User: I'm looking at a 91-residue minibinder against PtsN from Sebaldella, a PTS IIA-like nitrogen-regulatory protein. The sequences are below, and residue numbers count along each chain.
Target sequence: MKISDFLDENRIILDLRAKTKEELLNEMGETFKKTGVVDDSGYARFIEKLNNREETCSTGFQDGVAIPHMKARAVKKISLAFGISKEGIDFDALDKKPSKIFIMIAAPKENPNEYLNLLAKVSEIFLDENNIKKVMEVKTKEELYEILDKYEA
Starting binder sequence: MKKKKKEREELFEKKIKILEKRIKIAEKNGDKDLIVLYNEYLASQFKKRTNKKYKKFLEKLAKGVVKYEKKFGIEEGALEDFLKVLKKSSQ

Backbone model:
């Protein structure tokens, strides 16, 4: 399983404009609509579920990393989005520092094993201090894919 | 030297308290996704060389996560393996 297979380049935002948690979820969430993973008709419900999941318990960890995630019927296939906020966003992180790297995971409700496996792999990469230092230095989409593909070599 | 060590310990203790609350919320809500995330986070923390006090806190949290994984039918067992290694090295 190559993690890059789930990450369309049009769901990569290397310079997020969002300044708040709500703006972050909307900006990154919209990339799933733009790439056809979520249709216009299901988008309002998709965004509602994304916000509710994050409100229940923050997905902000440490070292600037957050992993927003959700499952919904509106999601056609398991998909990733990636974002970098240079200024950082208050994401209620474990270390109480701003979050700057965001890996968002969206999945259909009816494929729990594949989704959980992807979630575990994404977490292994982005919650490892050594890997996150490399990810923090990414300046191009190609550099991001190189990191992700190396992990699945 | 002592000032930086004390600051690091206080930050660690605050983080552990927050994490303990979040693990309990995930268990209460049956949130398999968060339990998987906490498994991977704690596994990453065991890779670090930490003092005996930190290891005890991490071990307590890790046992809770493994218990909830078994309760929820989650088969990912990386953290359970780390707990077995810690048990052997303390004997």
């Amino acid at each position: 399983m190559k993690i890059s297979d789930f990450l369309d380049e049009n769901r990569i935002i290397l310079d997020l404009r969002a300044k708040t948690k709500e703006e972050l979820l909307n900006e990154m969430g919209e990339t799933f609509k733009k790439t056809g993973v979520v249709d216009d008709s299901g988008y309002a419900r998709f965004i509602e579920k994304l916000n509710n999941r994050e409100e229940t318990c923050s997905t902000g960890f440490q070292d600037g990393v957050a992993i927003p995630h959700m499952k919904a019927r509106a999601v056609k296939k398991i998909s990733l989005a990636f974002g970098i906020s240079k200024e950082g966003i208050d994401f209620d992180a474990l270390d109480k520092k701003p979050s700057k790297i965001f890996i968002m995971i969206a999945a259909p409700k009816e494929n729990p094993n594949e989704y959980l496996n992807l979630l575990a792999k994404v977490s292994e990469i982005f919650l490892d201090e050594n890997n996150i230092k490399k990810v923090m230095e990414v300046k191009t989409k190609e550099e991001l894919y190189e990191i992700l593909d190396k992990y699945e070599a | 030297m002592k000032k930086k060590k004390k600051e690091r310990e206080e930050l660690f203790e605050k983080k552990i308290k927050i994490l303990e609350k979040r693990i309990k919320i995930a268990e209460k809500n049956g949130d398999k996704d968060l339990i998987v995330l906490y498994n991977e986070y704690l596994a990453s923390q065991f890779k670090k060389r930490t003092n005996k006090k930190y290891k005890k806190f991490l071990e307590k949290l890790a046992k809770g996560v493994v218990k909830y994984e078994k309760k929820f039918g989650i088969e990912e067992g990386a953290l359970e393996d780390f707990l077995k290694v810690l048990k052997k090295s303390s004997q």
How does this design sit on the target?

Reply: It uses its first two helices. No one has measured binding here: the structures and the outcomes we'll discuss are all computed. In the model, the binder's helix 1 lies near the target's Leu94 loop, with Lys15, Ile18, Leu19 and Arg22 all touching Leu94. Arg22 also forms a salt bridge with the target's Asp92. Helix 2 covers more ground. Its Leu37, Tyr38 and Tyr41 lie against the target's Phe61, Val36 and Glu40 meet the helix around Leu119 to Glu124, and Asp33 forms a salt bridge with Lys71. This design is our first template.

User: Suppose R22L, D33V, L34D and E40D were introduced into the binder together. What would happen to its binding?

Reply: It would probably weaken sharply, so the template stays as it is. Arg22 bonds to Asp92 and to the backbone of Gly60, while Asp33 pairs with Lys71 and also hydrogen-bonds Tyr115. Leucine and valine can't carry those charges. Leu34 rests on the target's Arg53 and Cys57, and Glu40 on Ala120, Ser123 and Glu124. The model finds no reliable placement for the mutant, so its new contacts can't be read. Losing two charge pairs is a likely reason, but the four mutations can't be separated.

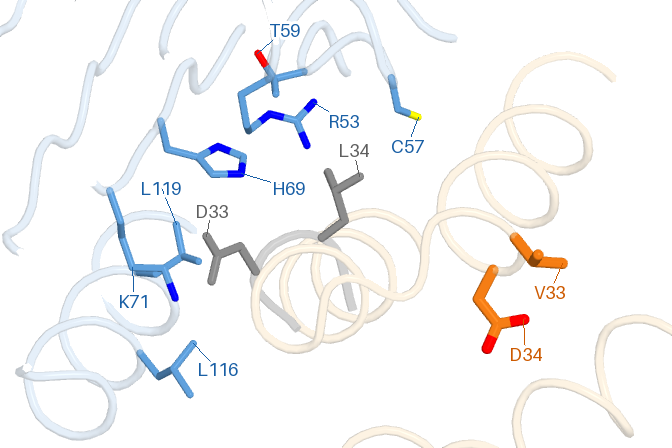
D33V and L34D near the target's Arg53, Cys57 and Lys71, with the old side chains in gray, the new ones in orange and the target's residues in blue, the mutant being laid onto the earlier pose. These views use one predicted model apiece and draw its polar contacts as dashes; the text follows the consensus of the predictions, so the two can differ.

User: Do V36I and Q45M, both in helix 2, favour binding or disfavour it?

Reply: They disfavour it, and the predicted loss is large. The template is unchanged. Val36 touches the target's Leu119 and Ala120; Ile36 touches Leu116 instead. Gln45 only grazes Gln62, whereas Met45 reaches Phe61. Tyr38 gains a hydrogen bond to the backbone of Ser58, but Arg22 loses its contact with Cys57 and its bond to the backbone of Gly60, and Asp33 loses Leu119. The larger side chains may disturb the fit, though these contacts don't fully account for so big a drop.

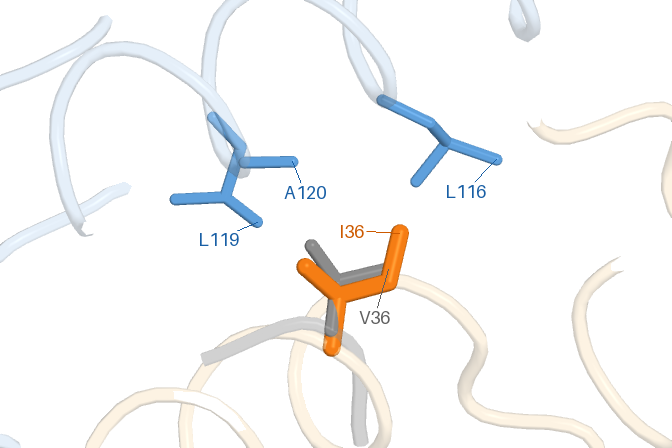
V36I beside the target's Leu116, Leu119 and Ala120.

User: True or false: relative to the template, L37F with Y38K would favour binding to the target.

Reply: False; the pair is predicted to disfavour binding strongly, and neither mutation is kept. Leu37 sits among the target's Phe61, Ile67 and Leu119, an oily setting, and Tyr38 lies on Phe61. Lysine at 38 swaps an aromatic ring for a charged chain, which probably suits Phe61 poorly. Phenylalanine at 37 is still oily but bulkier. No dependable pose emerges for the mutant, so the share of each mutation is unknown.

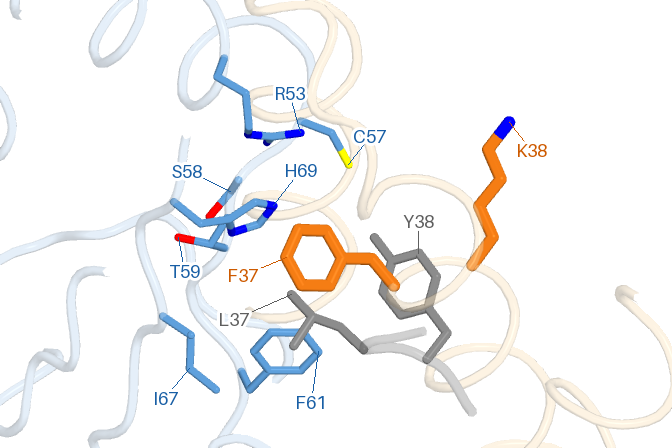
L37F and Y38K near the target's Phe61, Ile67 and Ser58, with the mutant laid onto the earlier pose.

User: Suppose E40S and Y41F were introduced. What would happen to binding?

Reply: It would probably weaken, plainly though not drastically, and the template stands. Glu40 lies along the target's Ala120, Ser123 and Glu124, even though its charge matches that of Glu124. Ser40 is shorter and only brushes Ser123 and Leu127. Tyr41 touches Phe61 and Leu94 and hydrogen-bonds Gln62; Phe41 keeps Phe61 and adds Thr59 and Leu127, but has no hydroxyl for that bond. Arg22 also loses its contacts with Cys57 and Leu94. Lost reach at 40 and lost polarity at 41 both fit the result, and neither can be singled out.

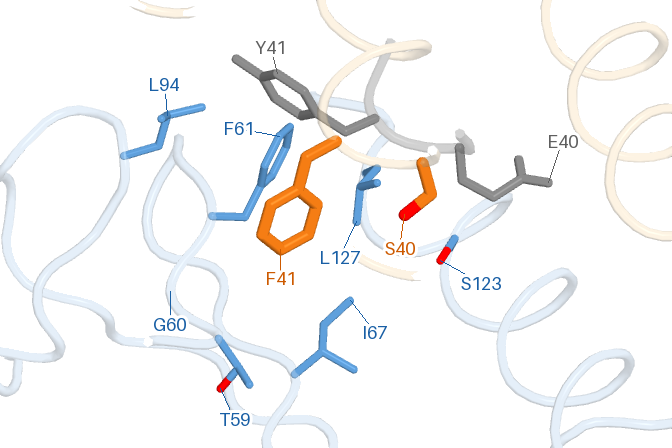
Y41F and E40S near the target's Phe61, Leu94, Ser123 and Leu127.

User: Does Y38F, together with E75A in a loop, favour binding or disfavour it?

Reply: It favours it, according to the prediction. Both mutations are carried forward, so the template now has Phe38 and Ala75. Phe38 stays against the target's Phe61, just as Tyr38 did. Tyr38 made no hydrogen bond in the template, so dropping its hydroxyl plausibly costs little. Position 75 has no steady contact with the target before or after. Elsewhere, Arg22 gains a hydrogen bond to the backbone of Ser58, while Ser44 loses one to the backbone of Leu127. The gain belongs to the pair, since neither mutation is seen alone.

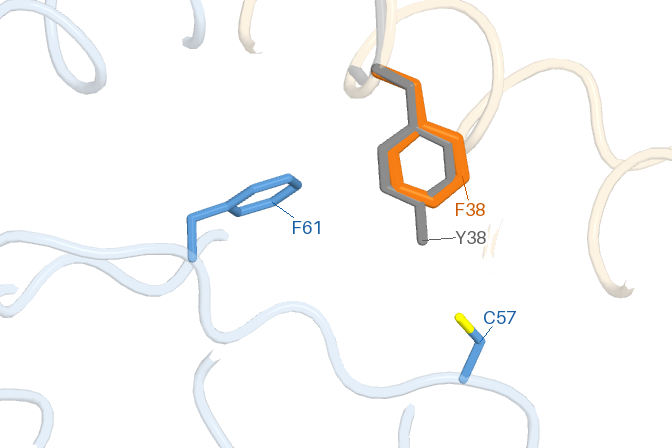
Y38F beside the target's Cys57 and Phe61.

User: True or false: relative to this new template, I18K with A75Q would favour binding.

Reply: False; the mutant is predicted to bind less well, so Ile18 and Ala75 remain. That may surprise you, because Lys18 looks well placed. Ile18 touches the target's Leu94 and Lys96. Lys18 keeps Leu94, forms a salt bridge with Asp92 and hydrogen-bonds the backbone of Ala93, giving up only Lys96. Gln75 makes no steady contact. The visible contacts don't explain the loss, and it can't be pinned on either mutation.

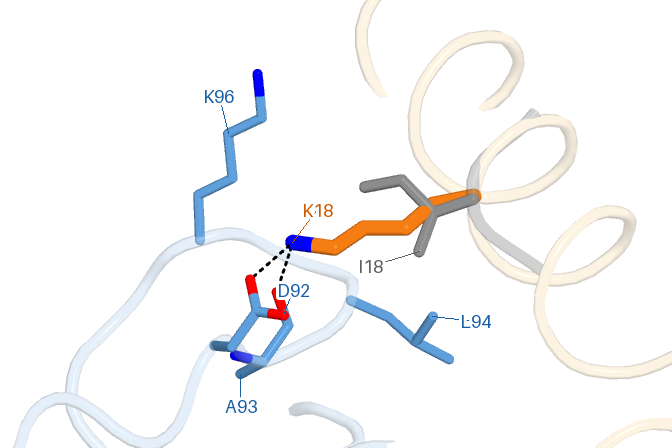
I18K near the target's Asp92, Ala93, Leu94 and Lys96.

User: Suppose R22F and E40H were introduced. What then?

Reply: Binding would be expected to weaken severely, and the template doesn't change. Arg22 touches the target's Cys57 and Leu94, pairs with Asp92, and hydrogen-bonds the backbone of Ser58, Gly60 and Asp92. Phenylalanine might still offer an oily surface, but it has no positive charge for Asp92. Glu40 lies on Ala120, Ser123 and Glu124, and what His40 does there is unclear because the mutant has no trustworthy pose. The lost charge at 22 is a reasonable suspect, not an isolated cause.

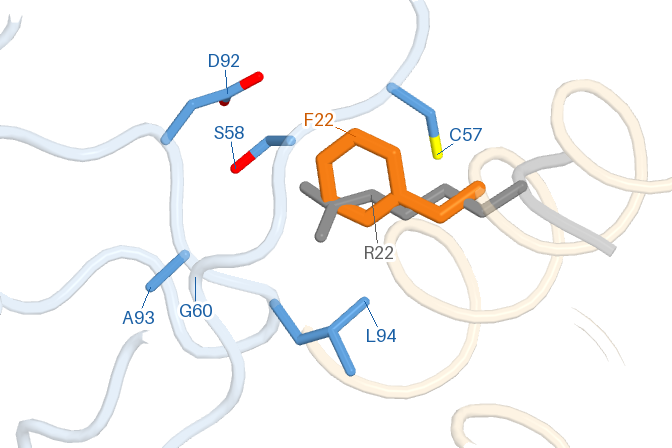
R22F near the target's Cys57, Gly60, Asp92 and Leu94, with the mutant laid onto the earlier pose.

User: Do L34S and L37K favour binding or disfavour it?

Reply: They disfavour it, by a wide predicted margin, and both leucines stay in the template. Leu37 is surrounded by the target's Phe61, Ile67 and Leu119, and a charged lysine is probably a poor match for that oily patch. Leu34 covers Arg53 and Cys57, where serine is smaller and more polar. The model can't place this mutant with confidence, so any new contacts are unknown and the damage can't be divided between the two.

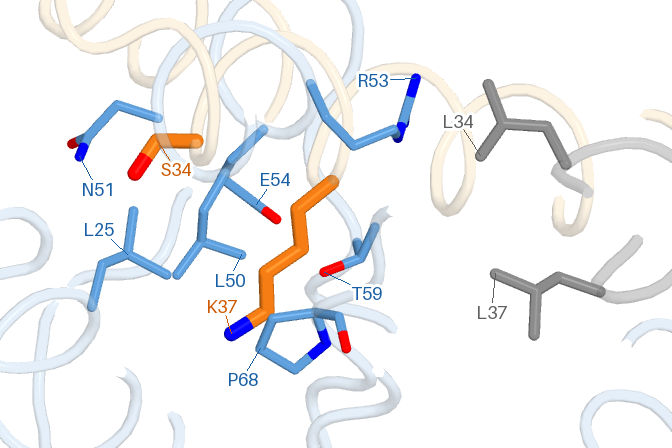
L37K and L34S near target residues including Arg53 and Thr59, with the mutant laid onto the earlier pose.

User: True or false: L19W with K32Y would favour binding relative to the template.

Reply: False; binding is predicted to suffer badly, and the template is kept. Leu19, in helix 1, lies against the target's Leu94. Lys32, at the start of helix 2, merely skims Leu116. Both replacements are large aromatics, and the likeliest problem is bulk, perhaps at 19, where the original contact is closer. That remains a guess, as the mutant's pose is unreliable and the mutations come together.

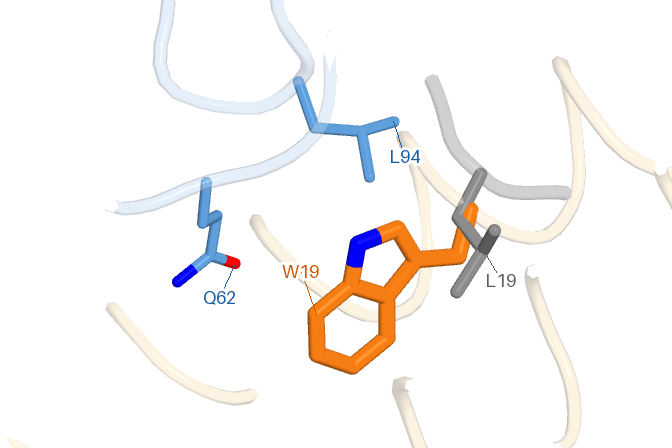
L19W near the target's Gln62 and Leu94.

User: Suppose K15I, I18K, D33E and L34M were introduced together. What would happen to binding?

Reply: It would likely improve, and all four join Phe38 and Ala75 in the template. Ile15 gives up Lys15's hydrogen bond to the target's Gln62 but still meets Leu94 and adds Asp95. Lys18 again pairs with Asp92 and bonds to the backbone of Ala93. Glu33 keeps the salt bridge to Lys71 and gains contact with Leu116, though Asp33's hydrogen bond to Tyr115 goes. Met34 still covers Arg53 and Cys57. The swaps at 33 and 34 keep the charge and the oiliness, which may be why they are tolerated. I18K sat in a weaker mutant earlier, so its effect may depend on its company.

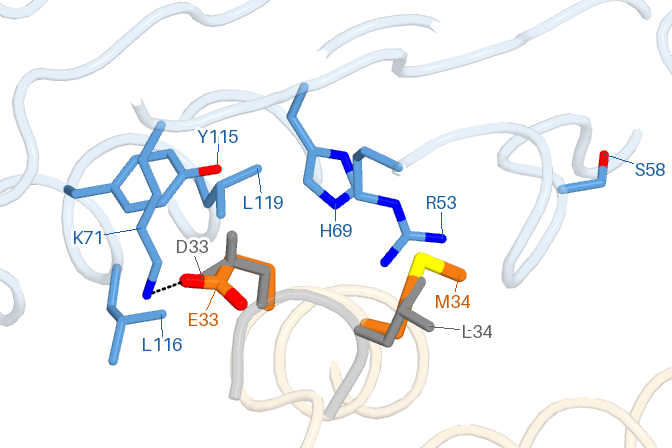
D33E and L34M near the target's Arg53, His69, Lys71 and Leu116.

User: Does L37I with N39M favour binding to this updated template or disfavour it?

Reply: It disfavours it, to a plain but not extreme degree in the prediction, so Leu37 and Asn39 stay. Ile37 touches the same target residues as Leu37: Phe61, Ile67 and Leu119. Position 39 has no steady contact with either side chain. Met34 even gains Phe61, and Tyr41 gains Leu127. Nothing in these contacts explains the loss.

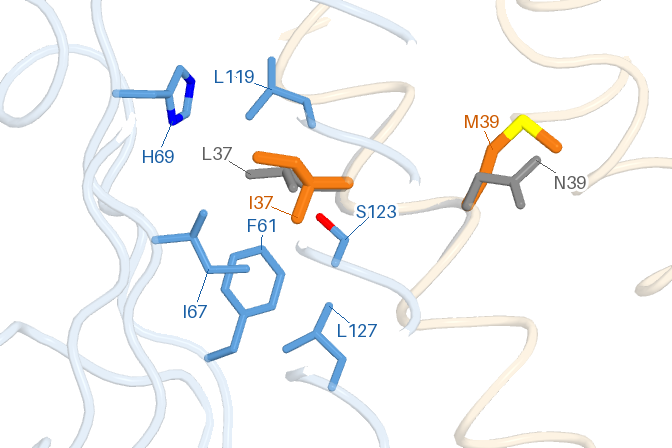
L37I and N39M near the target's Phe61, Ile67 and Leu119.

User: True or false: relative to the template, L11W, R22F, E40D and Q45T would together favour binding.

Reply: False; they are predicted to disfavour it heavily, and none is adopted. Leu11 touches the target's Asp95, and Gln45 just grazes Gln62. Arg22 and Glu40 do much more, with Arg22 holding Asp92 and the backbone of Ser58 and Gly60, and Glu40 lying on Ala120, Ser123 and Glu124. Phe22 again removes the positive charge, probably a serious loss, while Asp40 keeps its charge on a shorter chain. The mutant has no firm pose, so the four effects stay tangled.

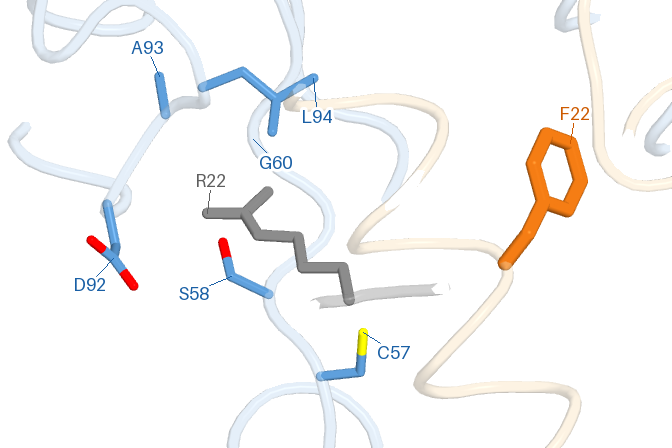
R22F near the target's Ser58, Gly60, Asp92 and Leu94, with the mutant laid onto the earlier pose.

User: Suppose I15V, R22T, F38M and S44T were introduced. What would happen?

Reply: Binding would probably weaken greatly, leaving the template as it was. Here the new contacts can be read. Thr22 only skims the target's Cys57, and Arg22's salt bridge and backbone hydrogen bonds are gone. Val15 has little more than a light touch on Leu94 and Asp95. Met38 still lies on Phe61, but Thr44 loses Ser44's hydrogen bond to the backbone of Leu127. Thr22 is short and uncharged, so the emptied Arg22 site is the most visible loss, though the others may contribute.

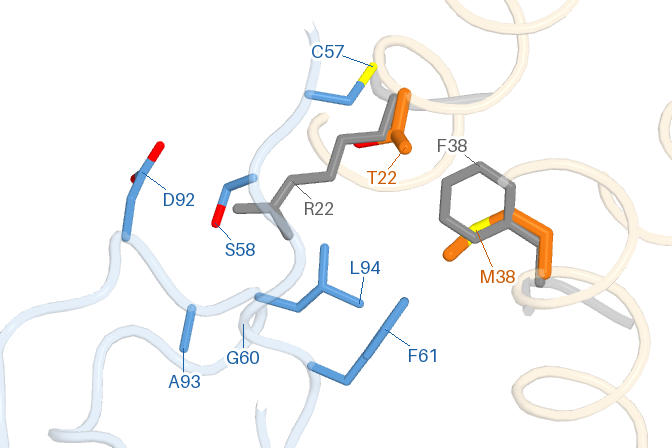
R22T and F38M near the target's Cys57, Phe61, Asp92 and Leu94.

User: Does L37I favour binding or disfavour it when it comes with Q45L?

Reply: Neither, it seems; the prediction shows about the same binding, so the template isn't replaced. Ile37 keeps Phe61, Ile67 and Leu119, and Leu45 grazes the target's Gln62 much as Gln45 did. Met34 gains Phe61 and Tyr41 gains Leu127, while Lys18 loses some contact with Asp92. An isoleucine at 37 is similar in size and oiliness, which fits a neutral result here, although the mutant with N39M did worse.

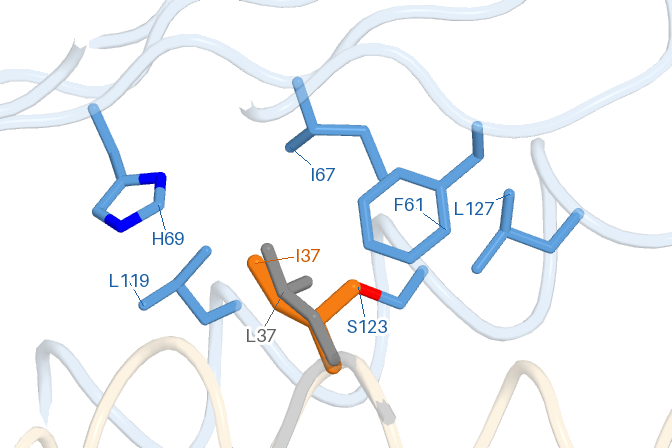
L37I near the target's Phe61, Ile67 and Leu119.

User: True or false: L37I, Y41E, G73N and L86I together would favour binding relative to the template.

Reply: False; a steep loss is predicted, and the template holds. Tyr41 touches the target's Phe61 and Leu94 and hydrogen-bonds Gln62. Glu41 would put a negative charge beside those oily residues, a likely reason for trouble. Gly73 and Leu86 have no steady contact with the target in the template. The mutant's pose isn't dependable, so Y41E is a suspect rather than a proven cause.

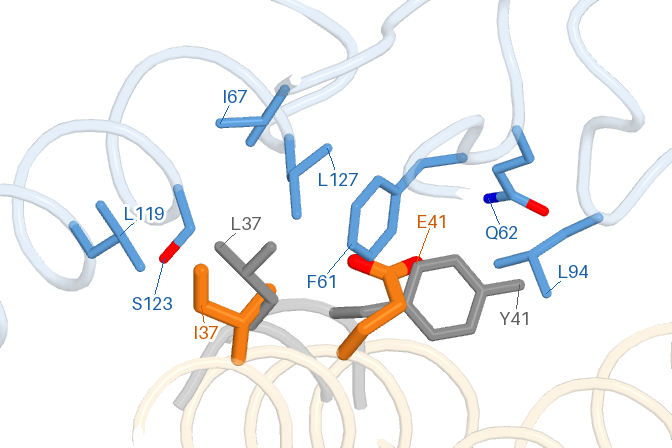
L37I and Y41E near the target's Phe61, Gln62, Leu94 and Leu119.

User: Suppose K18F and D31W were introduced. What would happen to binding?

Reply: It would probably weaken by a large margin, and Lys18 and Asp31 are retained. Each forms a salt bridge in the template, Lys18 with the target's Asp92 and Asp31 with Arg53. Both replacements are uncharged aromatics, so neither pairing can survive, which plausibly hurts. The model gives no settled pose to show what the rings do instead, or which change matters more.

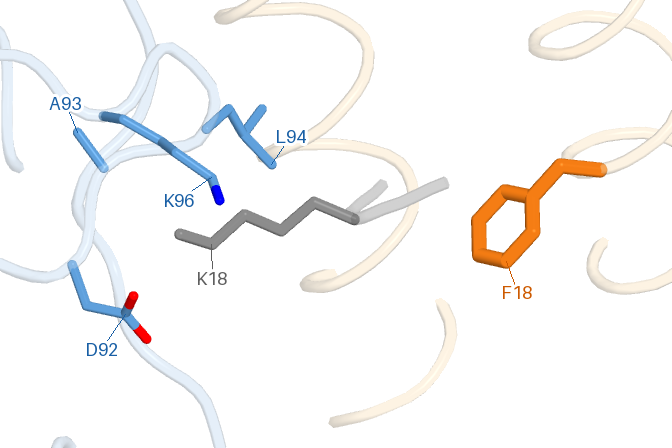
K18F near the target's Asp92, Ala93, Leu94 and Lys96, with the mutant laid onto the earlier pose.

User: Do M34Q and L37Y favour binding or disfavour it?

Reply: They disfavour it, and the predicted effect is large, so the template is untouched. Met34 covers the target's Arg53 and Cys57, and Leu37 fills the space by Phe61, Ile67 and Leu119. Gln34 is more polar, and Tyr37 is both bulkier and more polar than leucine. Either could spoil an oily contact, but the pose is too uncertain to tell.

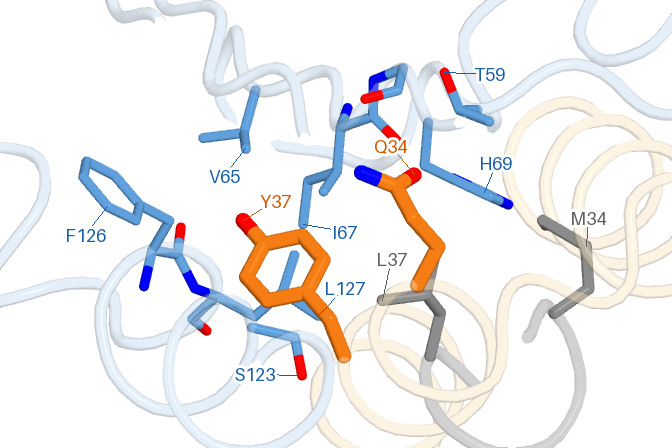
L37Y and M34Q near target residues including Thr59, Ile67 and His69, with the mutant laid onto the earlier pose.

User: True or false: E33R with L37I would favour binding relative to the template.

Reply: False; it is predicted to disfavour binding strongly, and neither mutation is taken up. Glu33 forms a salt bridge with the target's Lys71 and touches His69, Tyr115, Leu116 and Leu119. Arg33 would set positive against positive at Lys71, the likeliest reason for the drop. L37I was neutral in one earlier pairing, which makes it a less obvious culprit, but it isn't cleared. This mutant also lacks a reliable pose.

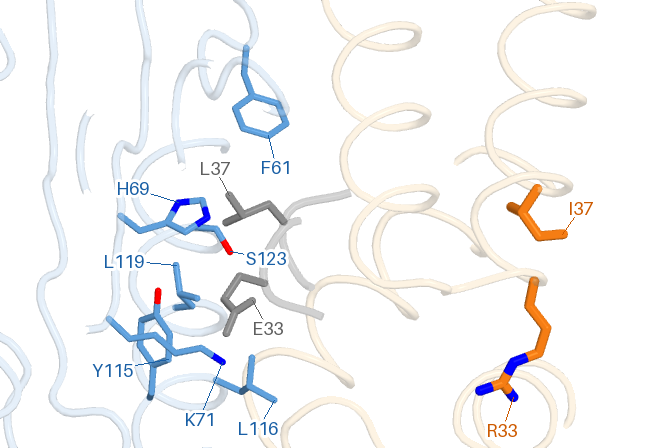
E33R and L37I near the target's Phe61, Lys71, Tyr115 and Leu119, with the mutant laid onto the earlier pose.

User: So which design comes out best?

Reply: The template we already have, carrying K15I, I18K, D33E, L34M, Y38F and E75A. It is predicted to bind far better than the starting design, though whether it really binds is unknown.
Final binder sequence: MKKKKKEREELFEKIIKKLEKRIKIAEKNGDKEMIVLFNEYLASQFKKRTNKKYKKFLEKLAKGVVKYEKKFGIAEGALEDFLKVLKKSSQ

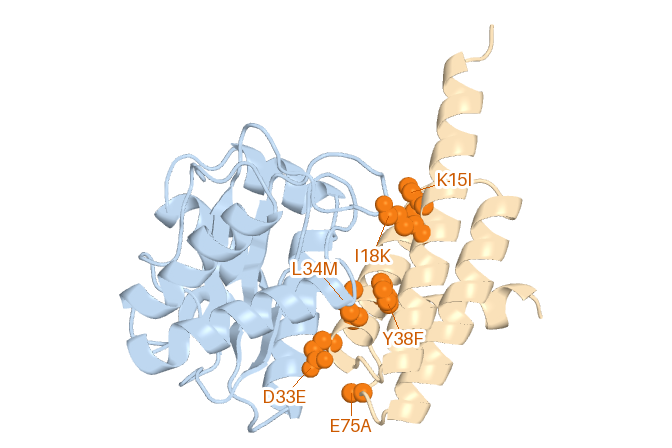
The whole final complex, with the target in pale blue, the binder in pale orange and the side chains that differ from the start as orange spheres.

User: What does this target want from a binder, then?

Reply: The predictions favour two helices with distinct jobs. On helix 1, position 22 wants arginine, for the target's Asp92 and the nearby loop backbone: leucine, phenylalanine and threonine all appear in much weaker mutants, always alongside other changes. Lysine at 18 can also pair with Asp92, but it appears in both a weaker and a stronger mutant, so its value depends on context or on its partners. Near Leu94, positions 15 and 19 seem to suit moderate oily side chains.

On helix 2, position 33 wants a negative charge for Lys71; valine and arginine both go with large losses. Position 34 suits leucine or methionine over the Arg53 and Cys57 patch, rather than aspartate, serine or glutamine. Position 37 wants leucine beside Phe61, Ile67 and Leu119. Isoleucine is neutral at best, and lysine, phenylalanine and tyrosine all accompany steep drops. Position 38 favours an aromatic ring on Phe61, with phenylalanine in the best design. Keep tyrosine at 41, and glutamate at 40, where serine, aspartate and histidine all came with losses.

What to avoid is charge in the oily patch, lost or reversed charge opposite Asp92 and Lys71, and extra bulk where the fit already looks close. Most of these mutations were only seen in combination, so treat each position's lesson as a strong hint, not a proof. And matching contacts don't guarantee matching predictions, as L37I with N39M shows.